Scientist: The target is nitrogen regulatory protein P-II, and the site spans a helix and nearby loops. The binder is an antibody Fv.

Target sequence: MKKLEIVVKPEKLEDLKMILDECKASGLMITNIMGYGNQKGFRQLYRGAEYQVNLLPKVKVESVVDDEAAVQIIDKVVDRINTGNYGDGKIFVYDVEDAVRIRTGERGAEAL

Starting design: VH: EVQLVESGGGLVQPGKSLKLSCEASGFTFSSNLMHWVRQAPGRGLESVAYISQRGGRIKYADAVKGRFTVSRDNAKNLLFLQMNILKSEDTAMYYCARQQDMVYYWGQGTMVTVSS VL: DIQMTQSPSSLPASLGDRVTINCQASQDFDDSLNWYQQKPGKAPKLLIYYVDDLVDGVPSRFSGSGSGRDSSFTISSLESEDIGSYYCQQLDDNRLTFGPGTKLEIK

A model of the two together, with the target as the first chain:
């Protein structure tokens, strides 16, 4: 089992949800975050000093899926979410030792 | 050495079709974004079409929507542009372009002339 | 629709001159702005990407700058090999838009 942690621009969330649905991801956790990066961006004046705005809103989506679905999700996200610009996002992939459904005590893939 | 070789250009009458090909070598074709860009004689550069690594995203210039179709065969390292219902204003040098991040690599181009 | 303008459209200059070409987009380019050189009969050659990053092997006399809607391309000391056409290019959501070009010529 893999946990996918997918960070994208907020405007890509609906496309990402469609991809996850196509790959039968059964549960999603969605968090609004701020991303810091090397984007050159635009300049902003504050108290007479010029600052570069490089802290931008992003969305983090987390889902635990089997290994086959993880491969499919990664491939589709890279293919469909990519705009070619800075800030397109990243996917972090984690090994998940076990999952447990609280209601039933089911373990592993049965709990997803 | 990165190479992009366009082919399939020629002289064609208005309303007819052509299929352009671009053969890629020297890089992992399936990992790269691809573009078709054209340049009419004595004119500037104009984007025609875009296709993502596996074709999950495709974009067209307004002037060619509904007439042109971009596709790719990753097993054969080929990019295609099917051009239907050709017009005189489609006359241009057509370039295949590889995009890796914000860096672009270009082929030599293939000339398409649409004239009655 | 994104529109790009360049000024000047034609630029006669002498060897050794400092040359500046300007580009303006109809909307903020969000760091996604490139500069190209094109020789007659040749494909465009990328010189600068992400506003001010030089492509490896491009001479240091070339530079770029800008933010928002405005970018400038500079040749610090013009050499005879720099003659050609120069284009700015924006990328927005996988769509490429090019400026109309600037033809750089020897006086």
């Amino acid at each position: 089992m893999k946990k996918l942690e997918i960070v994208v621009k907020p405007e890509k969330l609906e496309d990402l949800k469609m991809i996850l649905d196509e790959c039968k991801a059964s549960g999603l956790m969605i968090t609004n975050i701020m991303g810091y990066g090397n984007q050159k961006g635009f300049r902003q004046l504050y108290r007479g000093a010029e600052y570069q705005v490089n802290l931008l809103p992003k969305v983090k989506v987390e889902s635990v899926v089997d290994d086959e679905a993880a491969v499919q999700i990664i491939d589709k996200v890279v293919d469909r979410i990519n705009t070619g610009n800075y800030g397109d996002g990243k996917i972090f992939v984690y090994d998940v030792e076990d999952a447990v459904r609280i209601r039933t005590g089911e373990r592993g893939a049965e709990a997803l | 050495e990165v190479q992009l070789v366009e082919s399939g250009g020629g002289l064609v009458q208005p309303g007819k079709s052509l299929k352009l090909s671009c053969e890629a070598s020297g890089f992992t074709f399936s990992s790269n974004l691809m573009h078709w860009v054209r340049q009419a004689p004595g004119r500037g550069l104009e984007s025609v079409a875009y296709i993502s690594q596996r074709g999950g995203r495709i974009k067209y210039a307004d002037a060619v929507k509904g007439r042109f179709t971009v596709s790719r065969d990753n097993a054969k390292n080929l990019l295609f542009l099917q051009m239907n219902i050709l017009k005189s204003e489609d006359t241009a040098m057509y370039y295949c372009a590889r995009q890796q991040d914000m860096v672009y690599y270009w082929g030599q181009g293939t000339m398409v002339t649409v004239s009655s | 629709d994104i529109q790009m303008t360049q000024s000047p459209s034609s630029l006669p200059a002498s060897l050794g001159d400092r040359v500046t070409i300007n580009c303006q987009a109809s909307q903020d380019f969000d760091d996604s702005l490139n500069w190209y050189q094109q020789k007659p009969g040749k494909a465009p050659k990328l010189l600068i990407y992400y506003v001010d990053d030089l492509v490896d092997g491009v001479p240091s006399r070339f530079s770029g700058s800008g933010s928002g809607r405005d970018s400038s391309f500079t040749i610090s000391s013009l050499e005879s090999e720099d003659i050609g056409s120069y284009y700015c290019q924006q990328l927005d959501d996988n769509r490429l838009t090019f400026g109309p070009g600037t033809k750089l010529e020897i006086k």

Colleague: The structures and outcomes here are all computed, not measured. H: and L: mark the binder's heavy and light chains, each numbered sequentially; target residues have no prefix.

Scientist: Could you help me understand how H:Y50S+H:S52A affects recognition of the target?

Colleague: Predicted recognition suffers, so the start remains the running best. H:Ser52 hydrogen-bonds to the side chain and backbone of target Asp79, while H:Tyr50 only grazes Asn82. The variant has no reliable placement. Losing serine's hydroxyl may matter, but neither mutation is isolated.

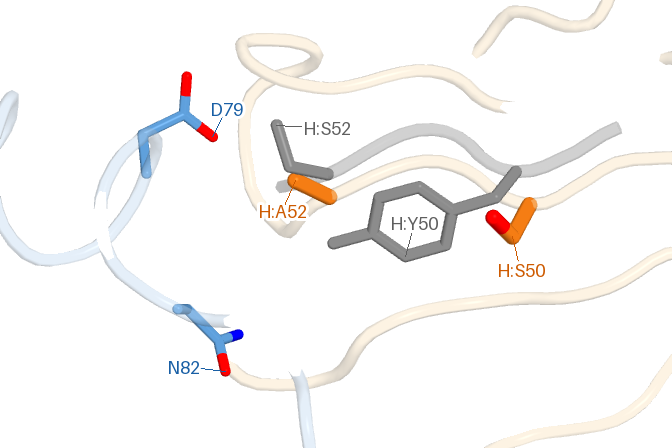
H:Y50S+H:S52A near Asp79 and Asn82, with old side chains gray, new ones orange and target residues blue. These views use one predicted model apiece and draw its polar contacts as dashes; the text counts only contacts that most of the models share.

Scientist: True or false: L:L91P strengthens binding.

Colleague: False; predicted binding weakens. L:Leu91 rests against Gly84, and its backbone hydrogen-bonds to Asn85. Proline leaves the docking uncertain, perhaps because its ring restricts the backbone making that bond.

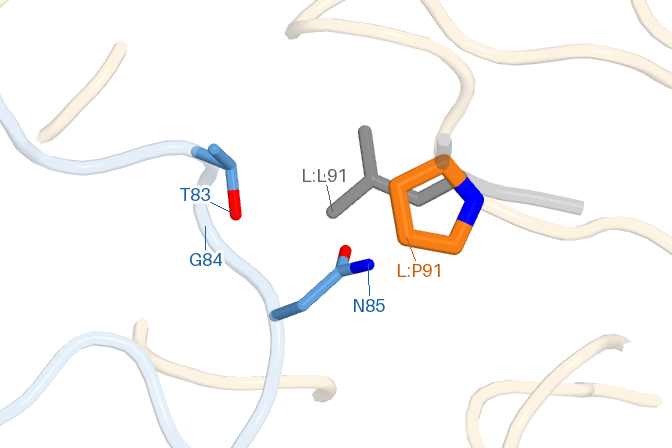
L:L91P beside target Thr83, Gly84 and Asn85.

Scientist: Is binding gained or reduced with H:S52M?

Colleague: Reduced, in the prediction, with no dependable bound structure. Methionine is longer and lacks a hydroxyl, so it probably cannot reproduce serine's close fit to Asp79.

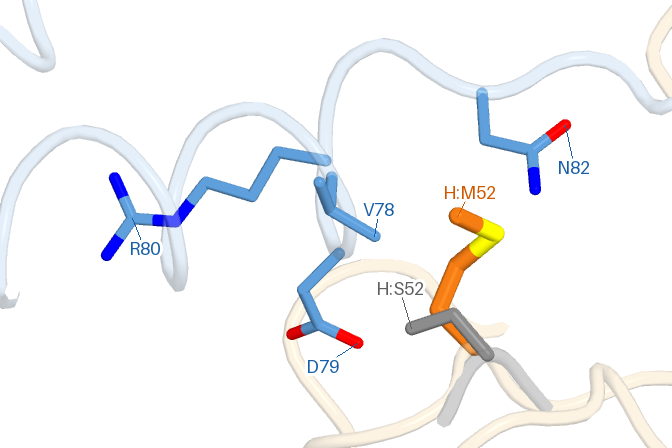
H:S52M laid onto the earlier design's pose, near target Val78, Asp79, Arg80 and Asn82.

Scientist: Is H:G55S+L:D53N likely to strengthen binding?

Colleague: No, it is predicted to be neutral and is not kept. Either residue at H:55 only brushes Asp79. The salt bridge from L:Asp53 to Lys40 disappears, as do H:Arg57's contact with Arg80 and L:Ser32's bond to Asn85. New packing between H:Leu33 and Asn82 may partly compensate.

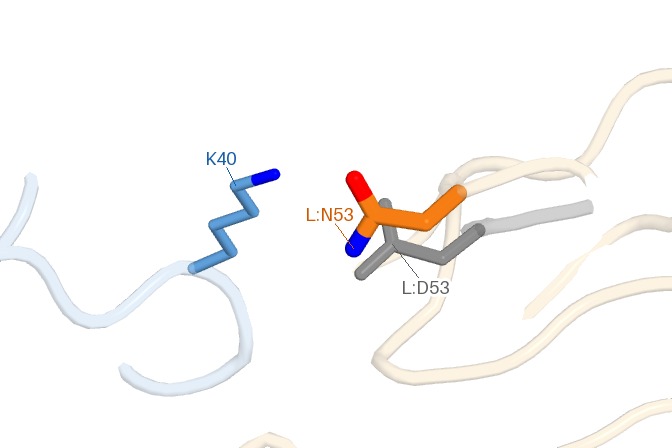
L:D53N beside target Lys40.

Scientist: I wonder how H:R54L+L:D31Y affects recognition.

Colleague: Predicted recognition improves, making this the running best. H:Leu54 gives up arginine's salt bridge to Asp75 but keeps its backbone bond to Asp79. L:Tyr31 trades a hydrogen bond to the Lys40 backbone for packing against Lys40, Gly41 and Tyr86. The broad ring may suit that surface, though either mutation could be responsible.

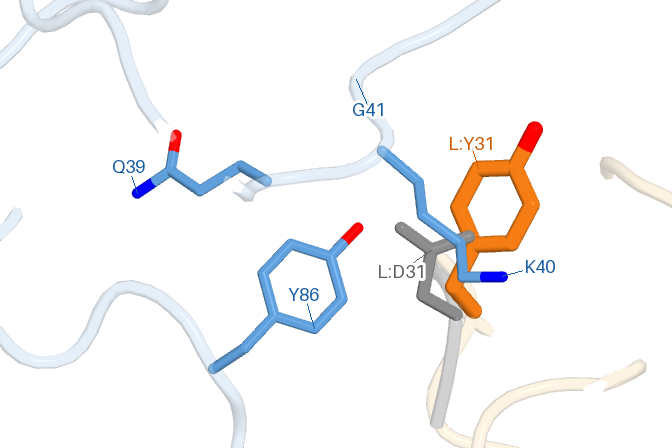
L:D31Y among target Gln39, Lys40, Gly41 and Tyr86.

Scientist: True or false: H:G56A+L:N94R strengthens binding.

Colleague: False; modelled binding gets weaker. H:Gly56 bonds to Asp79 through its backbone, and L:Asn94 bonds to the Thr83 backbone. The variant cannot be placed reliably; either larger side chain might crowd these close contacts.

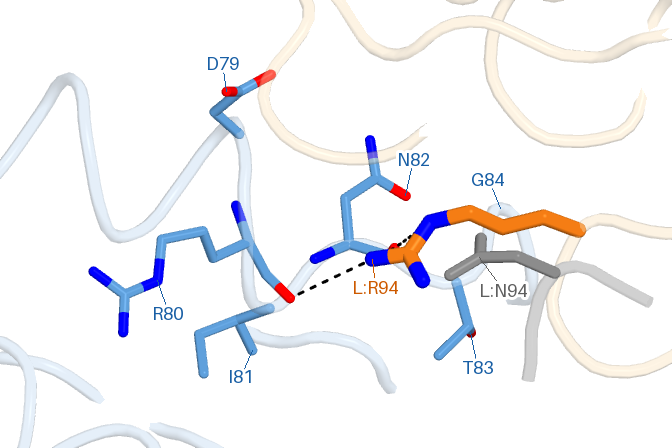
L:N94R by the target stretch from Asp79 to Gly84.

Scientist: Is binding gained or reduced with L:N94G?

Colleague: Neither; the prediction is about the same, and the running best stands. Glycine loses asparagine's hydrogen bonds to Thr83, and L:Leu91 loses its bond to Asn85. The contacts don't explain why this costs so little.

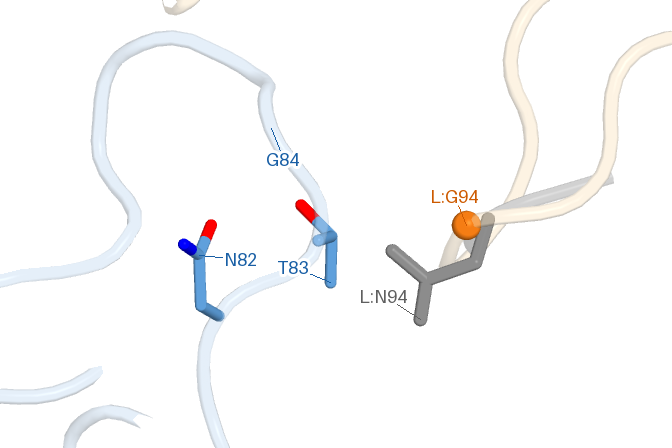
L:N94G beside target Asn82, Thr83 and Gly84.

Scientist: Is L:Y31G+L:Y50W likely to strengthen binding?

Colleague: No, the computed effect is neutral, so neither is kept. Most packing at L:31 vanishes. L:Trp50 loses a backbone bond to Lys40 but lies against Asn38, Lys40 and Tyr86. New contacts elsewhere, with Phe42, Arg43 and Gly84, may balance the losses.

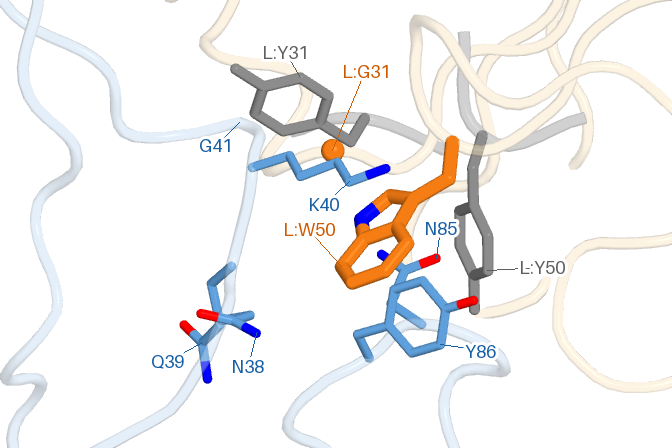
L:Y31G+L:Y50W near target Asn38, Lys40, Gly41 and Tyr86.

Scientist: What does H:S52I do to recognition?

Colleague: Predicted recognition suffers badly, and no trustworthy pose emerges. Branched, nonpolar isoleucine cannot replace the hydroxyl's bonding to Asp79 and may crowd that carboxylate.

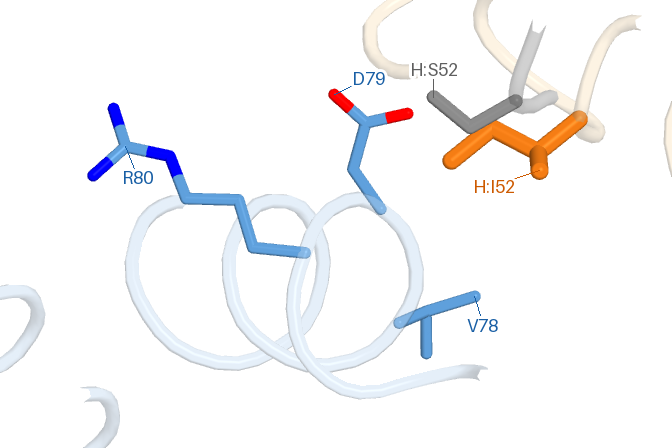
H:S52I beside target Val78, Asp79 and Arg80.

Scientist: True or false: L:S32N+L:D93N strengthens binding.

Colleague: False; it is expected to weaken. L:Ser32 hydrogen-bonds to Asn85, and L:Asp93 forms a salt bridge with Lys12. Lengthening the first or neutralising the second could hurt, but the variant's contacts are uncertain.

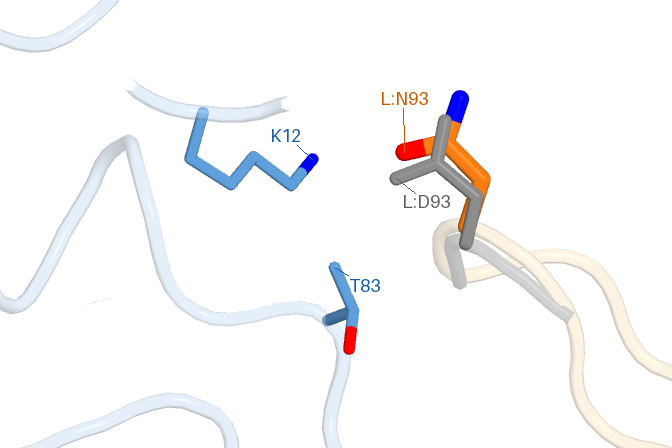
L:D93N near target Lys12 and Thr83.

Scientist: Is binding gained or reduced with H:L54V+L:D52M?

Colleague: Greatly reduced, by prediction, with no convincing complex. Methionine removes the charge that pairs L:Asp52 with Lys40. Valine branches close to the H:54 backbone, which bonds to Asp79 in the running best. Either could be the cause.

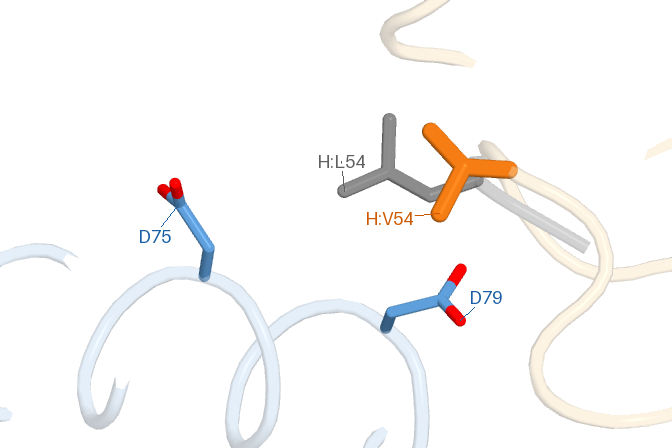
H:L54V near target Asp75 and Asp79.

Scientist: Is H:L54N+L:D53L likely to strengthen binding?

Colleague: No, it is predicted to weaken it, and the docking is unresolved. Polar asparagine replaces the leucine lying against Asp79, and L:53 can no longer form a salt bridge with Lys40. An earlier neutral variant also lost that bridge, so charge alone seems an incomplete explanation.

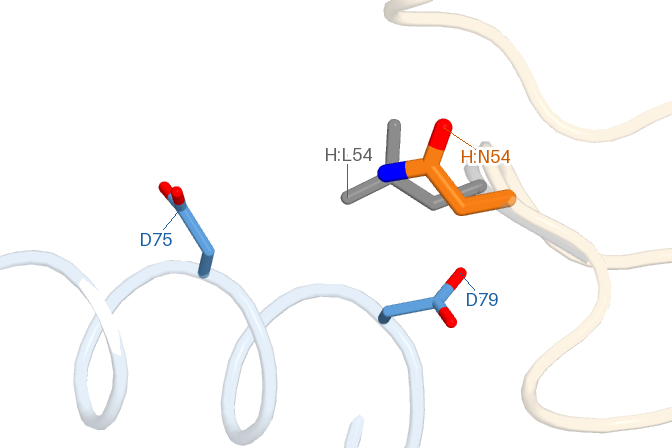
H:L54N near target Asp75 and Asp79.

Scientist: Could you explain the effect of H:L33N on recognition?

Colleague: Modelled recognition improves, and this becomes the running best. Leucine simply rests against Asn82, whereas asparagine hydrogen-bonds to it. An amide probably suits that polar neighbour better. L:Asp93 also gains contact with Thr83.

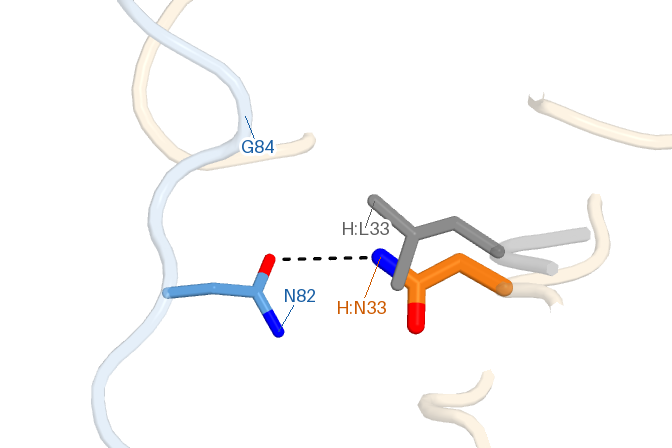
H:L33N beside target Asn82 and Gly84.

Scientist: True or false: H:R57W strengthens binding.

Colleague: False; predicted binding weakens. Tryptophan removes a positive charge near Lys12 and still meets Arg80, but loses arginine's hydrogen bond to the Asn82 backbone. H:Leu54 also leaves Asp75, and L:Leu91 leaves Gly84 and Asn85. Together these losses seem to outweigh the relieved repulsion and a new bond from H:Gln99 to Thr83.

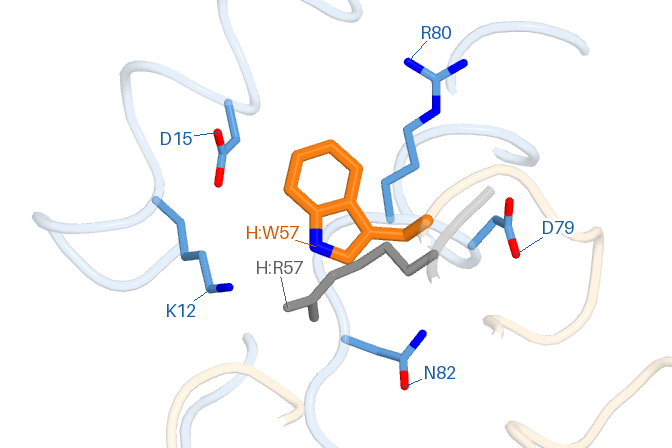
H:R57W near target Lys12, Arg80 and Asn82.

Scientist: Is binding gained or reduced with H:S52H?

Colleague: Sharply reduced in the prediction, without a credible pose. Histidine can hydrogen-bond, so polarity alone appears insufficient; serine's small size probably matters beside Asp79.

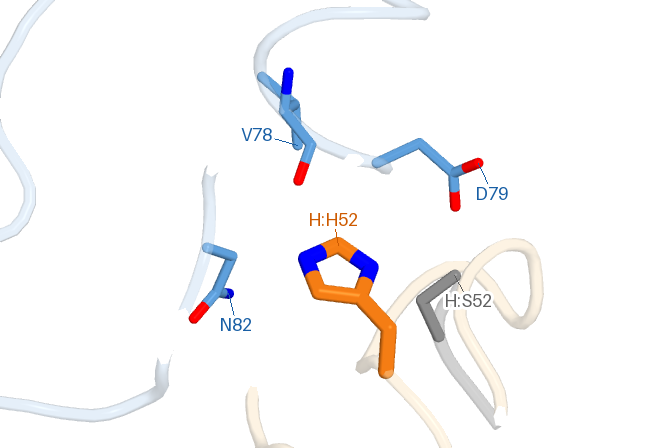
H:S52H near target Val78, Asp79 and Asn82.

Scientist: Is H:G56N likely to strengthen binding?

Colleague: No, predicted binding is far weaker, and the bound arrangement is unclear. Glycine may allow the backbone shape or close approach needed to bond to Asp79. That also fits the earlier variant containing alanine here.

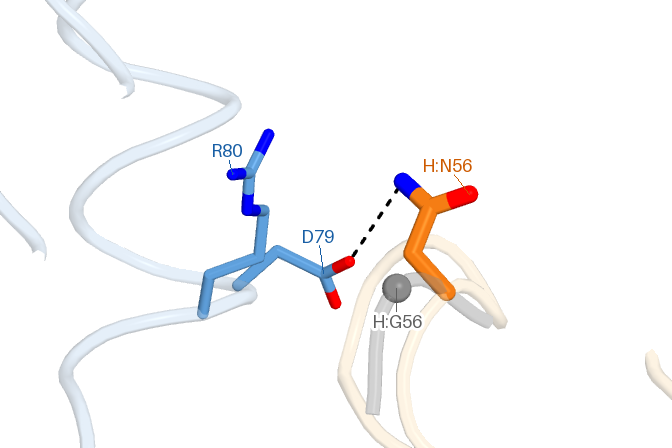
H:G56N beside target Asp79 and Arg80.

Scientist: I wonder what L:D92E does to recognition.

Colleague: Computed recognition looks essentially the same, so it is not kept. Both acids only skim Thr83 and Asn85, so the extra length apparently offers little. L:Asp93 loses its contact with Thr83.

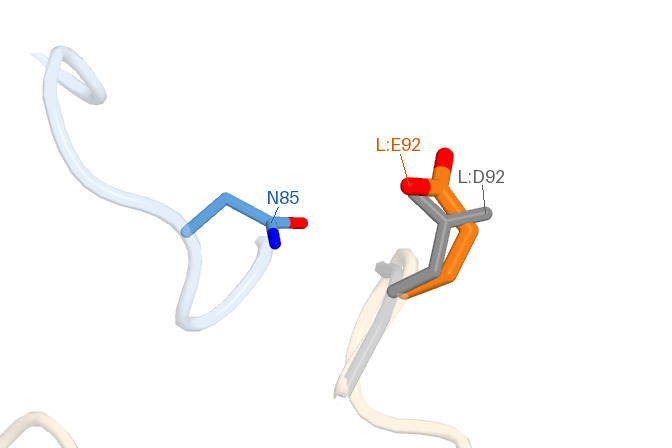
L:D92E near target Asn85.

Scientist: True or false: H:Q53L+L:L91N strengthens binding.

Colleague: True, predicted binding improves greatly, and both are kept. H:Leu53 adds hydrophobic contact with Val78 while retaining its backbone bond to Asp79. L:Asn91 exchanges packing against Gly84 for a hydrogen bond to the Thr83 backbone and still bonds to Asn85. H:Gln99 now bonds to Thr83 too, and H:Met102 meets Asn85 and Tyr86. These gains apparently outweigh losing H:Arg57's bond to Asn82 and some packing at Asp75 and Thr83. Neither mutation can take sole credit.

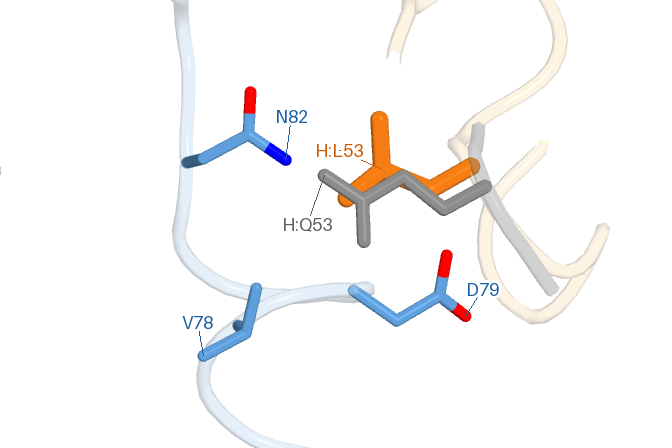
H:Q53L beside target Val78, Asp79 and Asn82.

Scientist: Which design is best overall?

Colleague: That last variant, carrying H:L33N+H:Q53L+H:R54L+L:D31Y+L:L91N. It is predicted to bind far better than the start, with a confidently modelled interface.

Final design: VH: EVQLVESGGGLVQPGKSLKLSCEASGFTFSSNNMHWVRQAPGRGLESVAYISLLGGRIKYADAVKGRFTVSRDNAKNLLFLQMNILKSEDTAMYYCARQQDMVYYWGQGTMVTVSS VL: DIQMTQSPSSLPASLGDRVTINCQASQDFDYSLNWYQQKPGKAPKLLIYYVDDLVDGVPSRFSGSGSGRDSSFTISSLESEDIGSYYCQQNDDNRLTFGPGTKLEIK

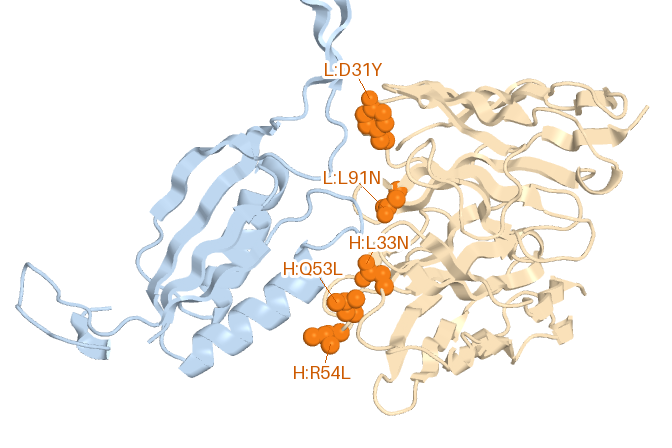
The final complex, with the target pale blue, the binder pale orange and side chains that differ from the start as orange spheres.

Scientist: What does this target want from a binder?

Colleague: The predictions favor a heavy-chain loop fitted closely around Asp79, using the H:Ser52 hydroxyl and backbone bonds from H:53, H:54 and H:Gly56. Leucines at H:53 and H:54 lie against Val78 and Asp79, though each arrived with another mutation.

Along Asn82 to Asn85, they favor hydrogen-bonding side chains, most clearly H:Asn33, alongside L:Asn91 and L:Ser32. Around Lys40 and Tyr86, the best design offers the rings of L:Tyr31 and L:Tyr50, while L:Asp52 and L:Asp93 pair with Lys40 and Lys12.

They argue against enlarging H:Ser52 or H:Gly56, and against proline at L:91 or tryptophan at H:57. Removing the charge at L:52 or L:93 also looks risky, though that evidence comes only from paired mutations.